# Substitutions in a minibinder against UPF0349 protein RBAM_029300

The target was UPF0349 protein RBAM_029300 from Bacillus velezensis.

Target sequence: MNPMIEFCVSNLARGSQEALEILEKDPNLDVLEYGCLSYCGKCMESLFALVNGEVVTGGTPAELVDNIYTFIEENPMF

Starting binder sequence: GLSPLDIRMIFLMERWERLKNELRAIAKEMKKNPRGSKEWRRLNAEREAVQVEFAETWRQMKAVKAAQ

The predicted pose of the binder on its target:
Amino acid sequence: MNPMIEFCVSNLARGSQEALEILEKDPNLDVLEYGCLSYCGKCMESLFALVNGEVVTGGTPAELVDNIYTFIEENPMF
Amino acid sequence: GLSPLDIRMIFLMERWERLKNELRAIAKEMKKNPRGSKEWRRLNAEREAVQVEFAETWRQMKAVKAAQ
């Protein structure tokens, strides 16, 4: 089963686009983008994505990618 | 045999996959509509509701796994 990674389109515009593009290449991930979901505080403070509905943040696109993979390793699929 | 926890995990995995597929379908439909349009906003609200249930299902799966 593939983890689902969700990006906010407003956050993509702020800089998380590079993270989305890296993760889209991974066939073991389901990567989606969506509209703003009341995470505006997170969107203004950092780059972020949701991993199976849980927030993961990063200061740069590379850091966000690393933190997403670390989160997946710490919260393995079944 | 299957334990009660095994049976619950099977149920949760099926629900998780269904909700994930719903989110994928909604996202696909949203791409057909201009951002901020009436239909885009309607679909985004629907996605928000489904996403809450998806995240809750994932949390329940983690709890079952920890109990096994």

All structures and binding effects described here were computed, and only experiments could confirm them.

## 1. R35W, Q51I and A55Q

In the starting binder, the first parent, loop residue R35 touched target V9, while Q51 and A55 on helix 2 respectively hydrogen-bonded to target E6 and touched target G53. Together, R35W, Q51I and A55Q were predicted to be damaging and were discarded. The variant could not be placed reliably, but isoleucine's inability to hydrogen-bond to E6 may have contributed.

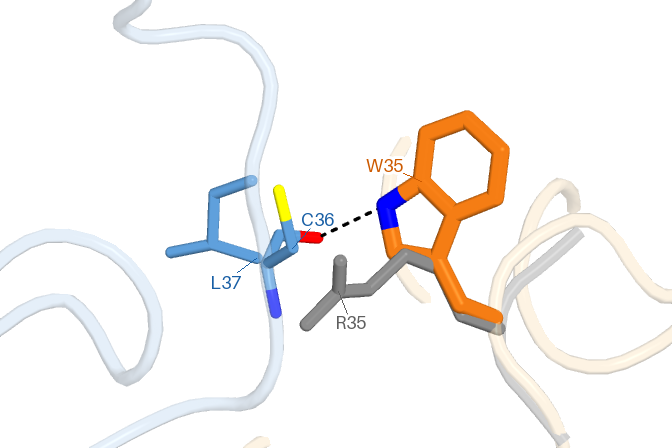
R35W near target C36 and L37, with the old binder overlaid on the new pose, the old side chain gray, the new one orange and target residues blue. Only one of the repeated predictions is pictured each time, with dashes for its possible hydrogen bonds; the description keeps to bonds found in a majority of the models.

## 2. M13Y, R35A and K62L

M13Y altered a helix 1 contact with target M1, R35A shortened the residue touching target V9, and K62L removed a helix 2 salt bridge to target E54. Predicted affinity barely moved, so the parent stayed. Y13 touched target M1 and F78, L62 met target N75 and M77, and A35 had no lasting partner. New packing may have offset the losses.

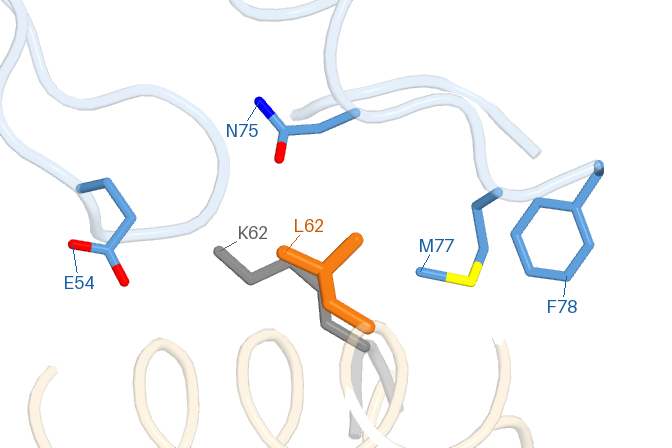
K62L with target E54, N75, M77 and F78.

## 3. R47A and Q51Y

On helix 2, R47 formed a salt bridge with target E6 and lay against target Y34, while Q51 also bonded to E6. R47A with Q51Y was predicted to be tolerated, but was not adopted. A47 still touched Y34, and Y51 kept the hydrogen bond while reaching target L37, Y39, L50 and G53, perhaps compensating for the missing salt bridge.

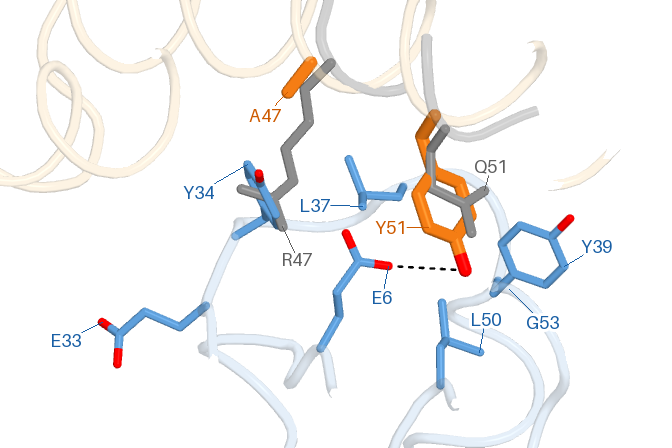
Q51Y and R47A near target E6, Y34, L37 and Y39.

## 4. W16S and K31N

W16S and K31N changed helix 1, where W16 rested on target M1 and M77 and K31 touched target E33. The variant ranked lower and was dropped. Its placement was uncertain, although serine would probably leave bare the methionines that tryptophan had covered.

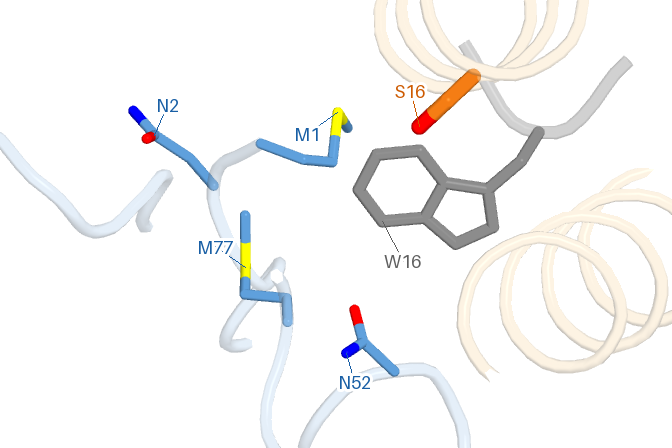
W16S with target M1, N2, N52 and M77.

## 5. M9Y, N44S and Q51I

M9Y, N44S and Q51I replaced residues that respectively touched target F78, hydrogen-bonded to the target G35 backbone and hydrogen-bonded to target E6. Predicted affinity was lower, and the parent was retained. No dependable complex emerged. Q51I had now featured in two setbacks, which cast suspicion on it without isolating its effect.

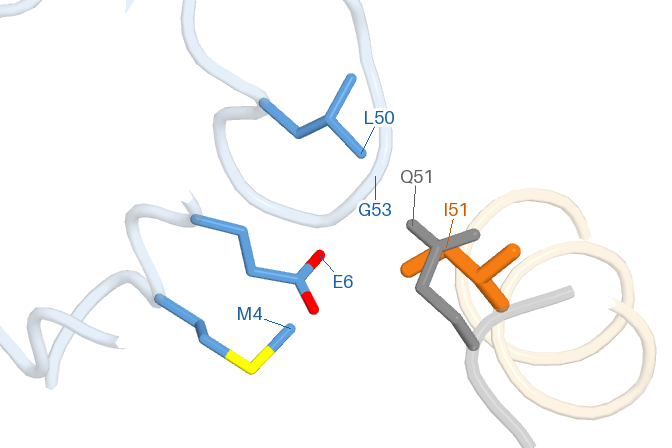
Q51I beside target M4, E6, L50 and G53.

## 6. W16F

W16F alone reduced the size of the aromatic side chain lying against target M1 and M77. It was predicted to be advantageous, and this variant became the parent. F16 kept both methionine contacts and added target N52. The smaller ring presumably fitted better while still offering a nonpolar face to the flexible methionines.

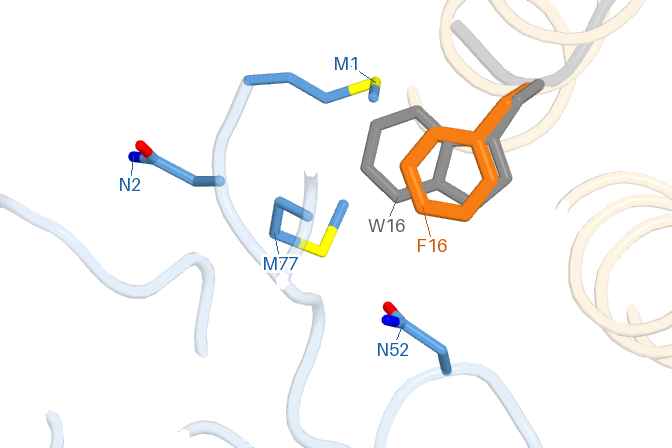
W16F with target M1, N2, N52 and M77.

## 7. R24K

In the new parent, R24 on helix 1 formed a salt bridge with target D30. The R24K variant ranked about level and was not kept. Lysine preserved the bridge and lay against target D30 and L32, suggesting that either positive side chain could serve.

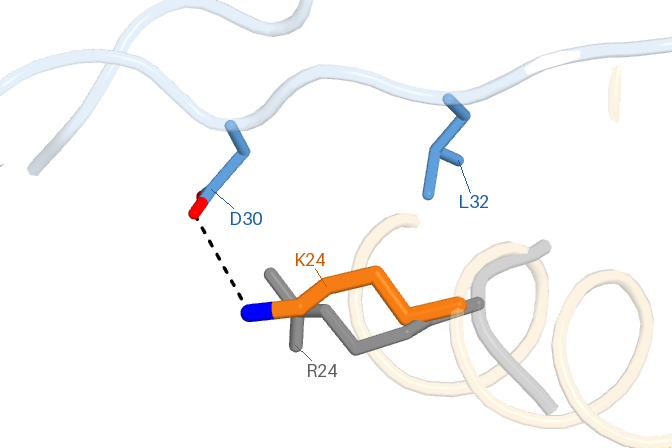
R24K near target D30, V31 and L32.

## 8. Q51Y and F54N

Q51Y revisited the hydrogen bond to target E6, while F54N removed a helix 2 ring that covered target M4 and N52. Predicted affinity was far lower, and the pair was rejected. No trustworthy pose was available. Because Q51Y had been tolerated in trial 3, albeit in another setting, losing the nonpolar bulk of F54 seemed the likelier cause.

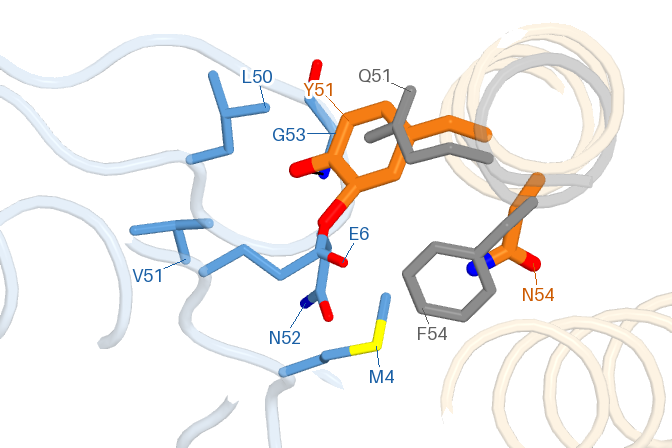
Q51Y and F54N with target M4, E6, N52 and G53.

## 9. M9E, K31S and W40N

M9 touched target F78, K31 grazed target E33, and W40 on helix 2 lay over target G35. M9E, K31S and W40N were predicted to be tolerated together, leaving the parent unchanged. E9 and S31 made no persistent contacts, and N40 only brushed target L37. These outlying positions apparently contributed little.

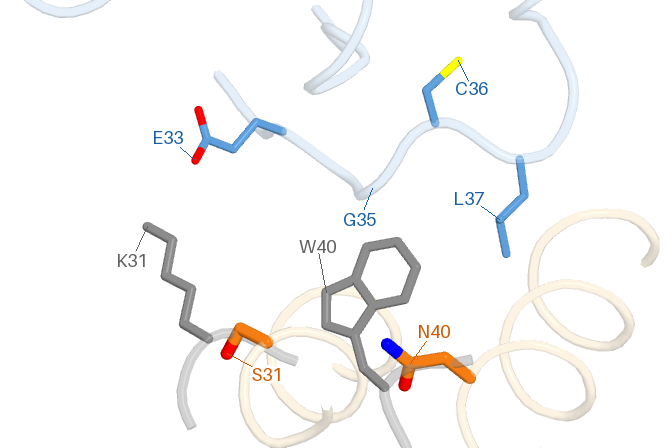
W40N and K31S near target E33, G35, C36 and L37.

## 10. R35Y

R35Y replaced the loop arginine, which in this parent touched target V9 and formed a salt bridge with target E33. The ranking was essentially unchanged, and arginine stayed. Y35 merely skimmed target G35 and C36, so the original contacts appeared dispensable.

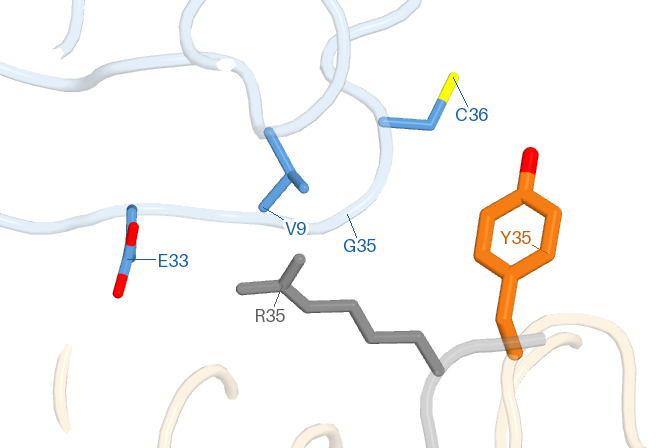
R35Y with target V9, E33, G35 and C36.

## 11. Q51H, W58F and K65R

Q51H, W58F and K65R all fell on helix 2. Q51 bonded to target E6 and K65 touched target F78, while W58 spanned target N52, E54, N75, M77 and F78 and hydrogen-bonded to E54. With similar predicted affinity, the variant did not displace the parent. H51 retained the E6 bond, and R65 bonded to the F78 backbone. F58 lost the hydrogen bond and the F78 contact but reached target F71, suggesting that either aromatic residue could fill this site.

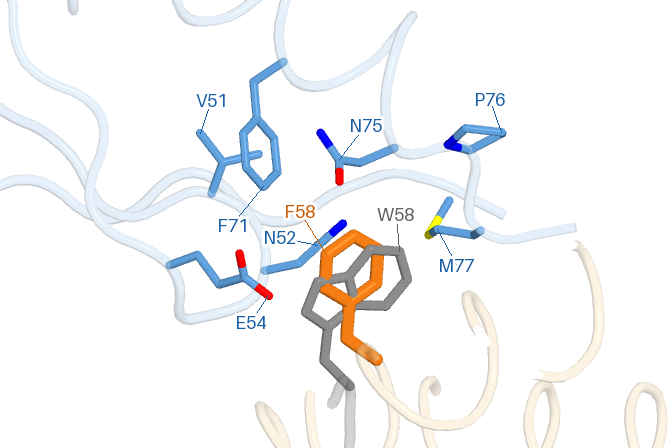
W58F among target N52, E54, F71, N75 and M77.

## 12. K62Y

K62Y removed the lysine paired with target E54. The substitution was predicted to be tolerated but was not carried forward. Tyrosine hydrogen-bonded to the target backbone at N75 and P76 and leaned on N75 and F78, while binder W58 lost its hold on E54. The gains and losses seemed to cancel.

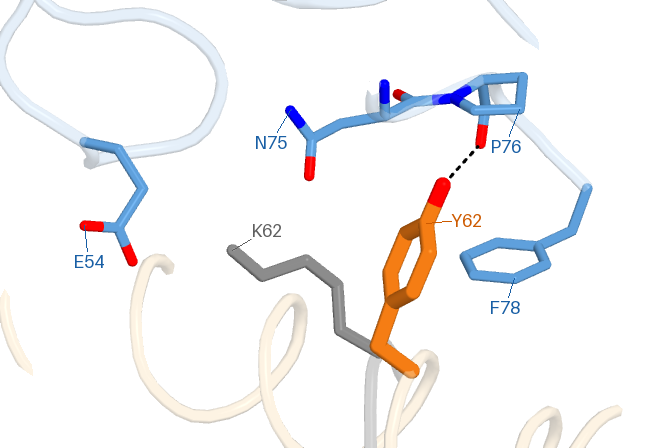
K62Y with target E54, N75, P76 and F78.

## 13. F16Y, E17M and W58F

F16Y and W58F altered two rings that both touched target N52 and M77, and E17M changed a helix 1 contact with target M1. The variant ranked alongside the parent, which was retained. Y16 preserved its packing and hydrogen-bonded to target N52 and the target N2 backbone, F58 again reached target F71, and M17 scarcely met M1. The cost of stripping water from the hydroxyl may have offset its new bonds.

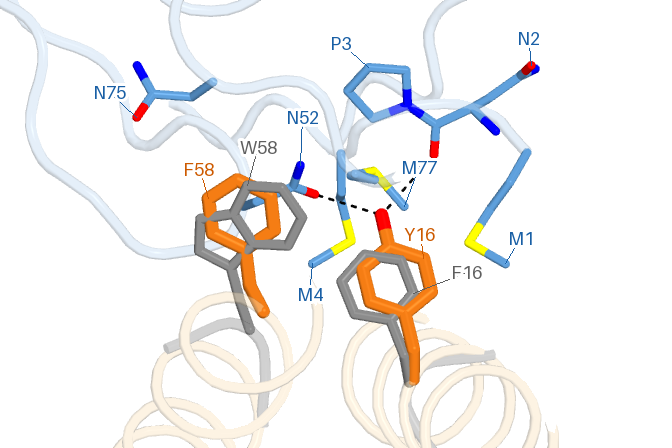
W58F and F16Y near target M1, N2, N52 and M77.

## 14. G36Y and W58N

G36Y enlarged a loop residue with no stable target contact, and W58N removed the ring spanning target N52, E54, N75, M77 and F78. The pair was predicted to be severely damaging and was discarded. The binding geometry was unresolved. Asparagine probably could not replace the aromatic surface, although losing a flexible glycine might also have strained the loop.

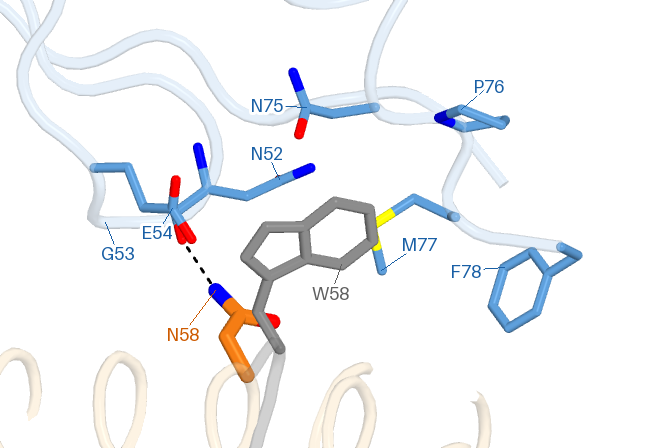
W58N among target N52, E54, N75, M77 and F78.

## 15. W40T, F54T and K62Y

W40T and F54T removed rings lying on target G35 and on target M4 and N52, respectively, while K62Y removed the salt bridge to target E54. This combination ranked lower and was set aside. Neither threonine held a contact, binder L23 lost target M4, and binder E17 came near the like-charged target D30. Y62 again bonded to the target backbone. Since K62Y and another replacement of W40 had been tolerated, F54T was the main suspect.

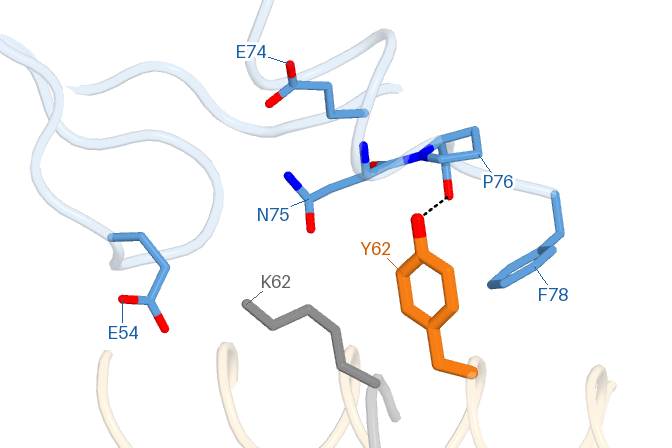
K62Y beside target E54, N75, P76 and F78.

## 16. F16N

F16N placed a small polar amide where the ring had met target M1, N52 and M77. Predicted affinity was much lower, so phenylalanine remained. Although the complex could not be modelled with confidence, this single substitution supported a need for a bulky, largely nonpolar residue here.

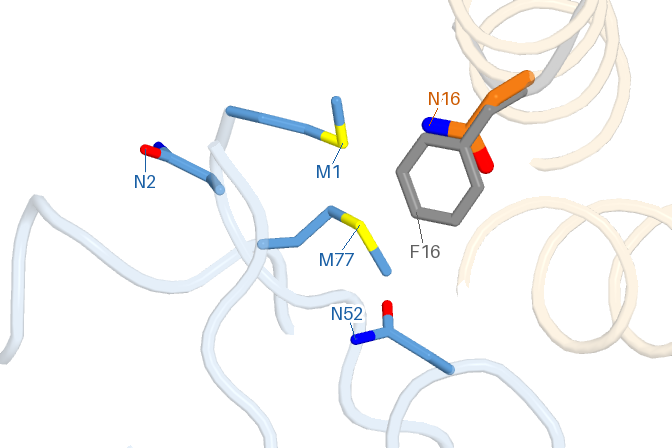
F16N with target M1, N2, N52 and M77.

## 17. F16W, E17M and K65R

F16W restored tryptophan at the site touching target M1, N52 and M77, while E17M and K65R changed contacts with target M1 and F78, respectively. The set was predicted to be damaging and was dropped. W16 lacked the N52 contact, M17 still touched M1, and R65 bonded to the target backbone at P76 and M77. Reversal of the trial 6 gain was the simplest explanation.

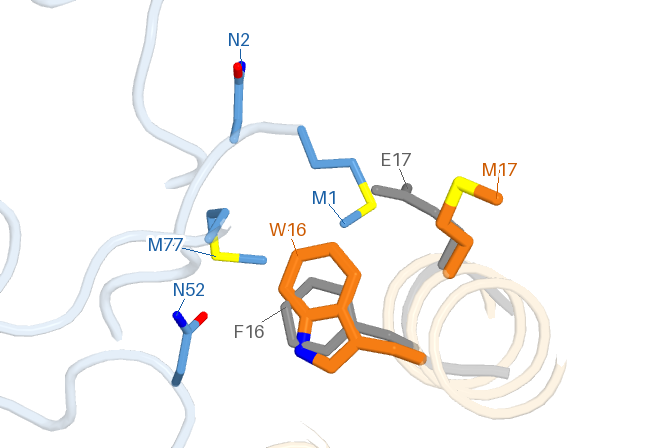
F16W and E17M near target M1, N2, N52 and M77.

## 18. R47Y and K65R

R47Y replaced the arginine that paired with target E6 and touched target Y34, and K65R changed the lysine against target F78. The variant ranked far higher and became the parent. Y47 hydrogen-bonded to E6 and lay against target Y34 and L37, while R65 still touched F78. Binder Q51 also reached L37, and binder N44 bonded to the target C36 backbone.

Tyrosine plausibly suited this mixed patch by offering a hydroxyl to the carboxylate and a ring to its nonpolar neighbours. Earlier combinations containing K65R had brought no gain, which pointed toward R47Y, but neither was tested alone.

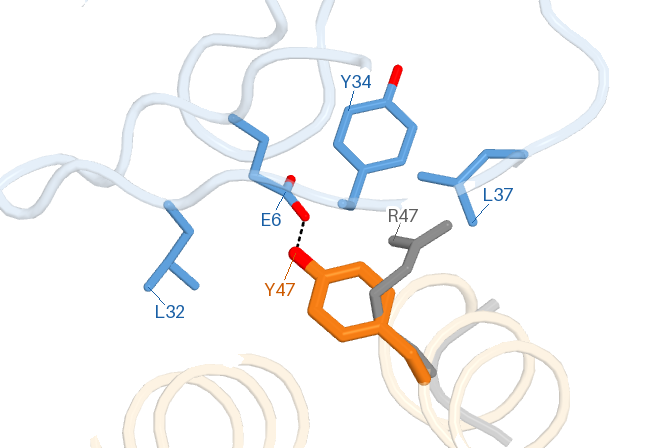
R47Y with target E6, L32, Y34 and L37.

## 19. R24K, A49R and V52A

R24K changed the residue that paired with target D30 and touched target L32, while A49R and V52A altered helix 2 positions without lasting target contacts. Predicted affinity was higher, and all three were kept. K24 reproduced the arginine's interactions, and R49 and A52 found no steady partners. The contacts did not explain the gain, and R24K alone had been neutral in an earlier parent.

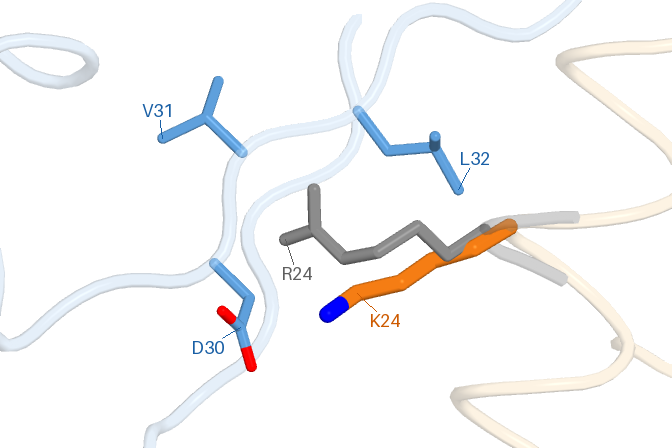
R24K beside target D30, V31 and L32.

## The final design and the target's preferences

The best design carried W16F, R24K, R47Y, A49R, V52A and K65R. It ranked far higher than the starting binder, and its interface was predicted with confidence.

Final binder sequence: GLSPLDIRMIFLMERFERLKNELKAIAKEMKKNPRGSKEWRRLNAEYERVQAEFAETWRQMKAVRAAQ

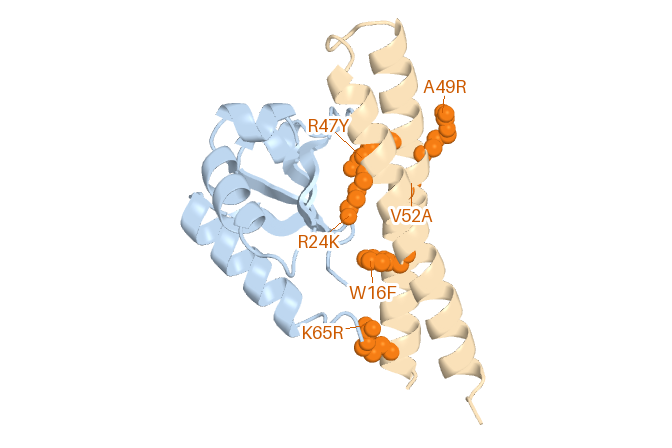
The final complex, with the target pale blue, the binder pale orange and side chains differing from the start shown as orange spheres.

The predictions favored aromatic residues at binder positions 16, 54 and 58, covering target M1, M4, N52 and M77. Phenylalanine outranked tryptophan at 16, where tyrosine was also tolerated in combination. Phenylalanine was best retained at 54, and either tryptophan or phenylalanine served at 58. Every variant with a small polar residue at one of these sites ranked lower, although only F16N was tested alone.

Around target E6, the predictions favored hydrogen-bond donors: tyrosine at binder position 47 and glutamine at 51, where histidine and tyrosine were tolerated in combinations but both isoleucine variants ranked lower. The best design also faced target D30 with positive residues at 20, which was never varied, and 24. Binder positions 9, 31, 35, 40 and 62 were more permissive, and extra contacts did not by themselves ensure higher predicted affinity.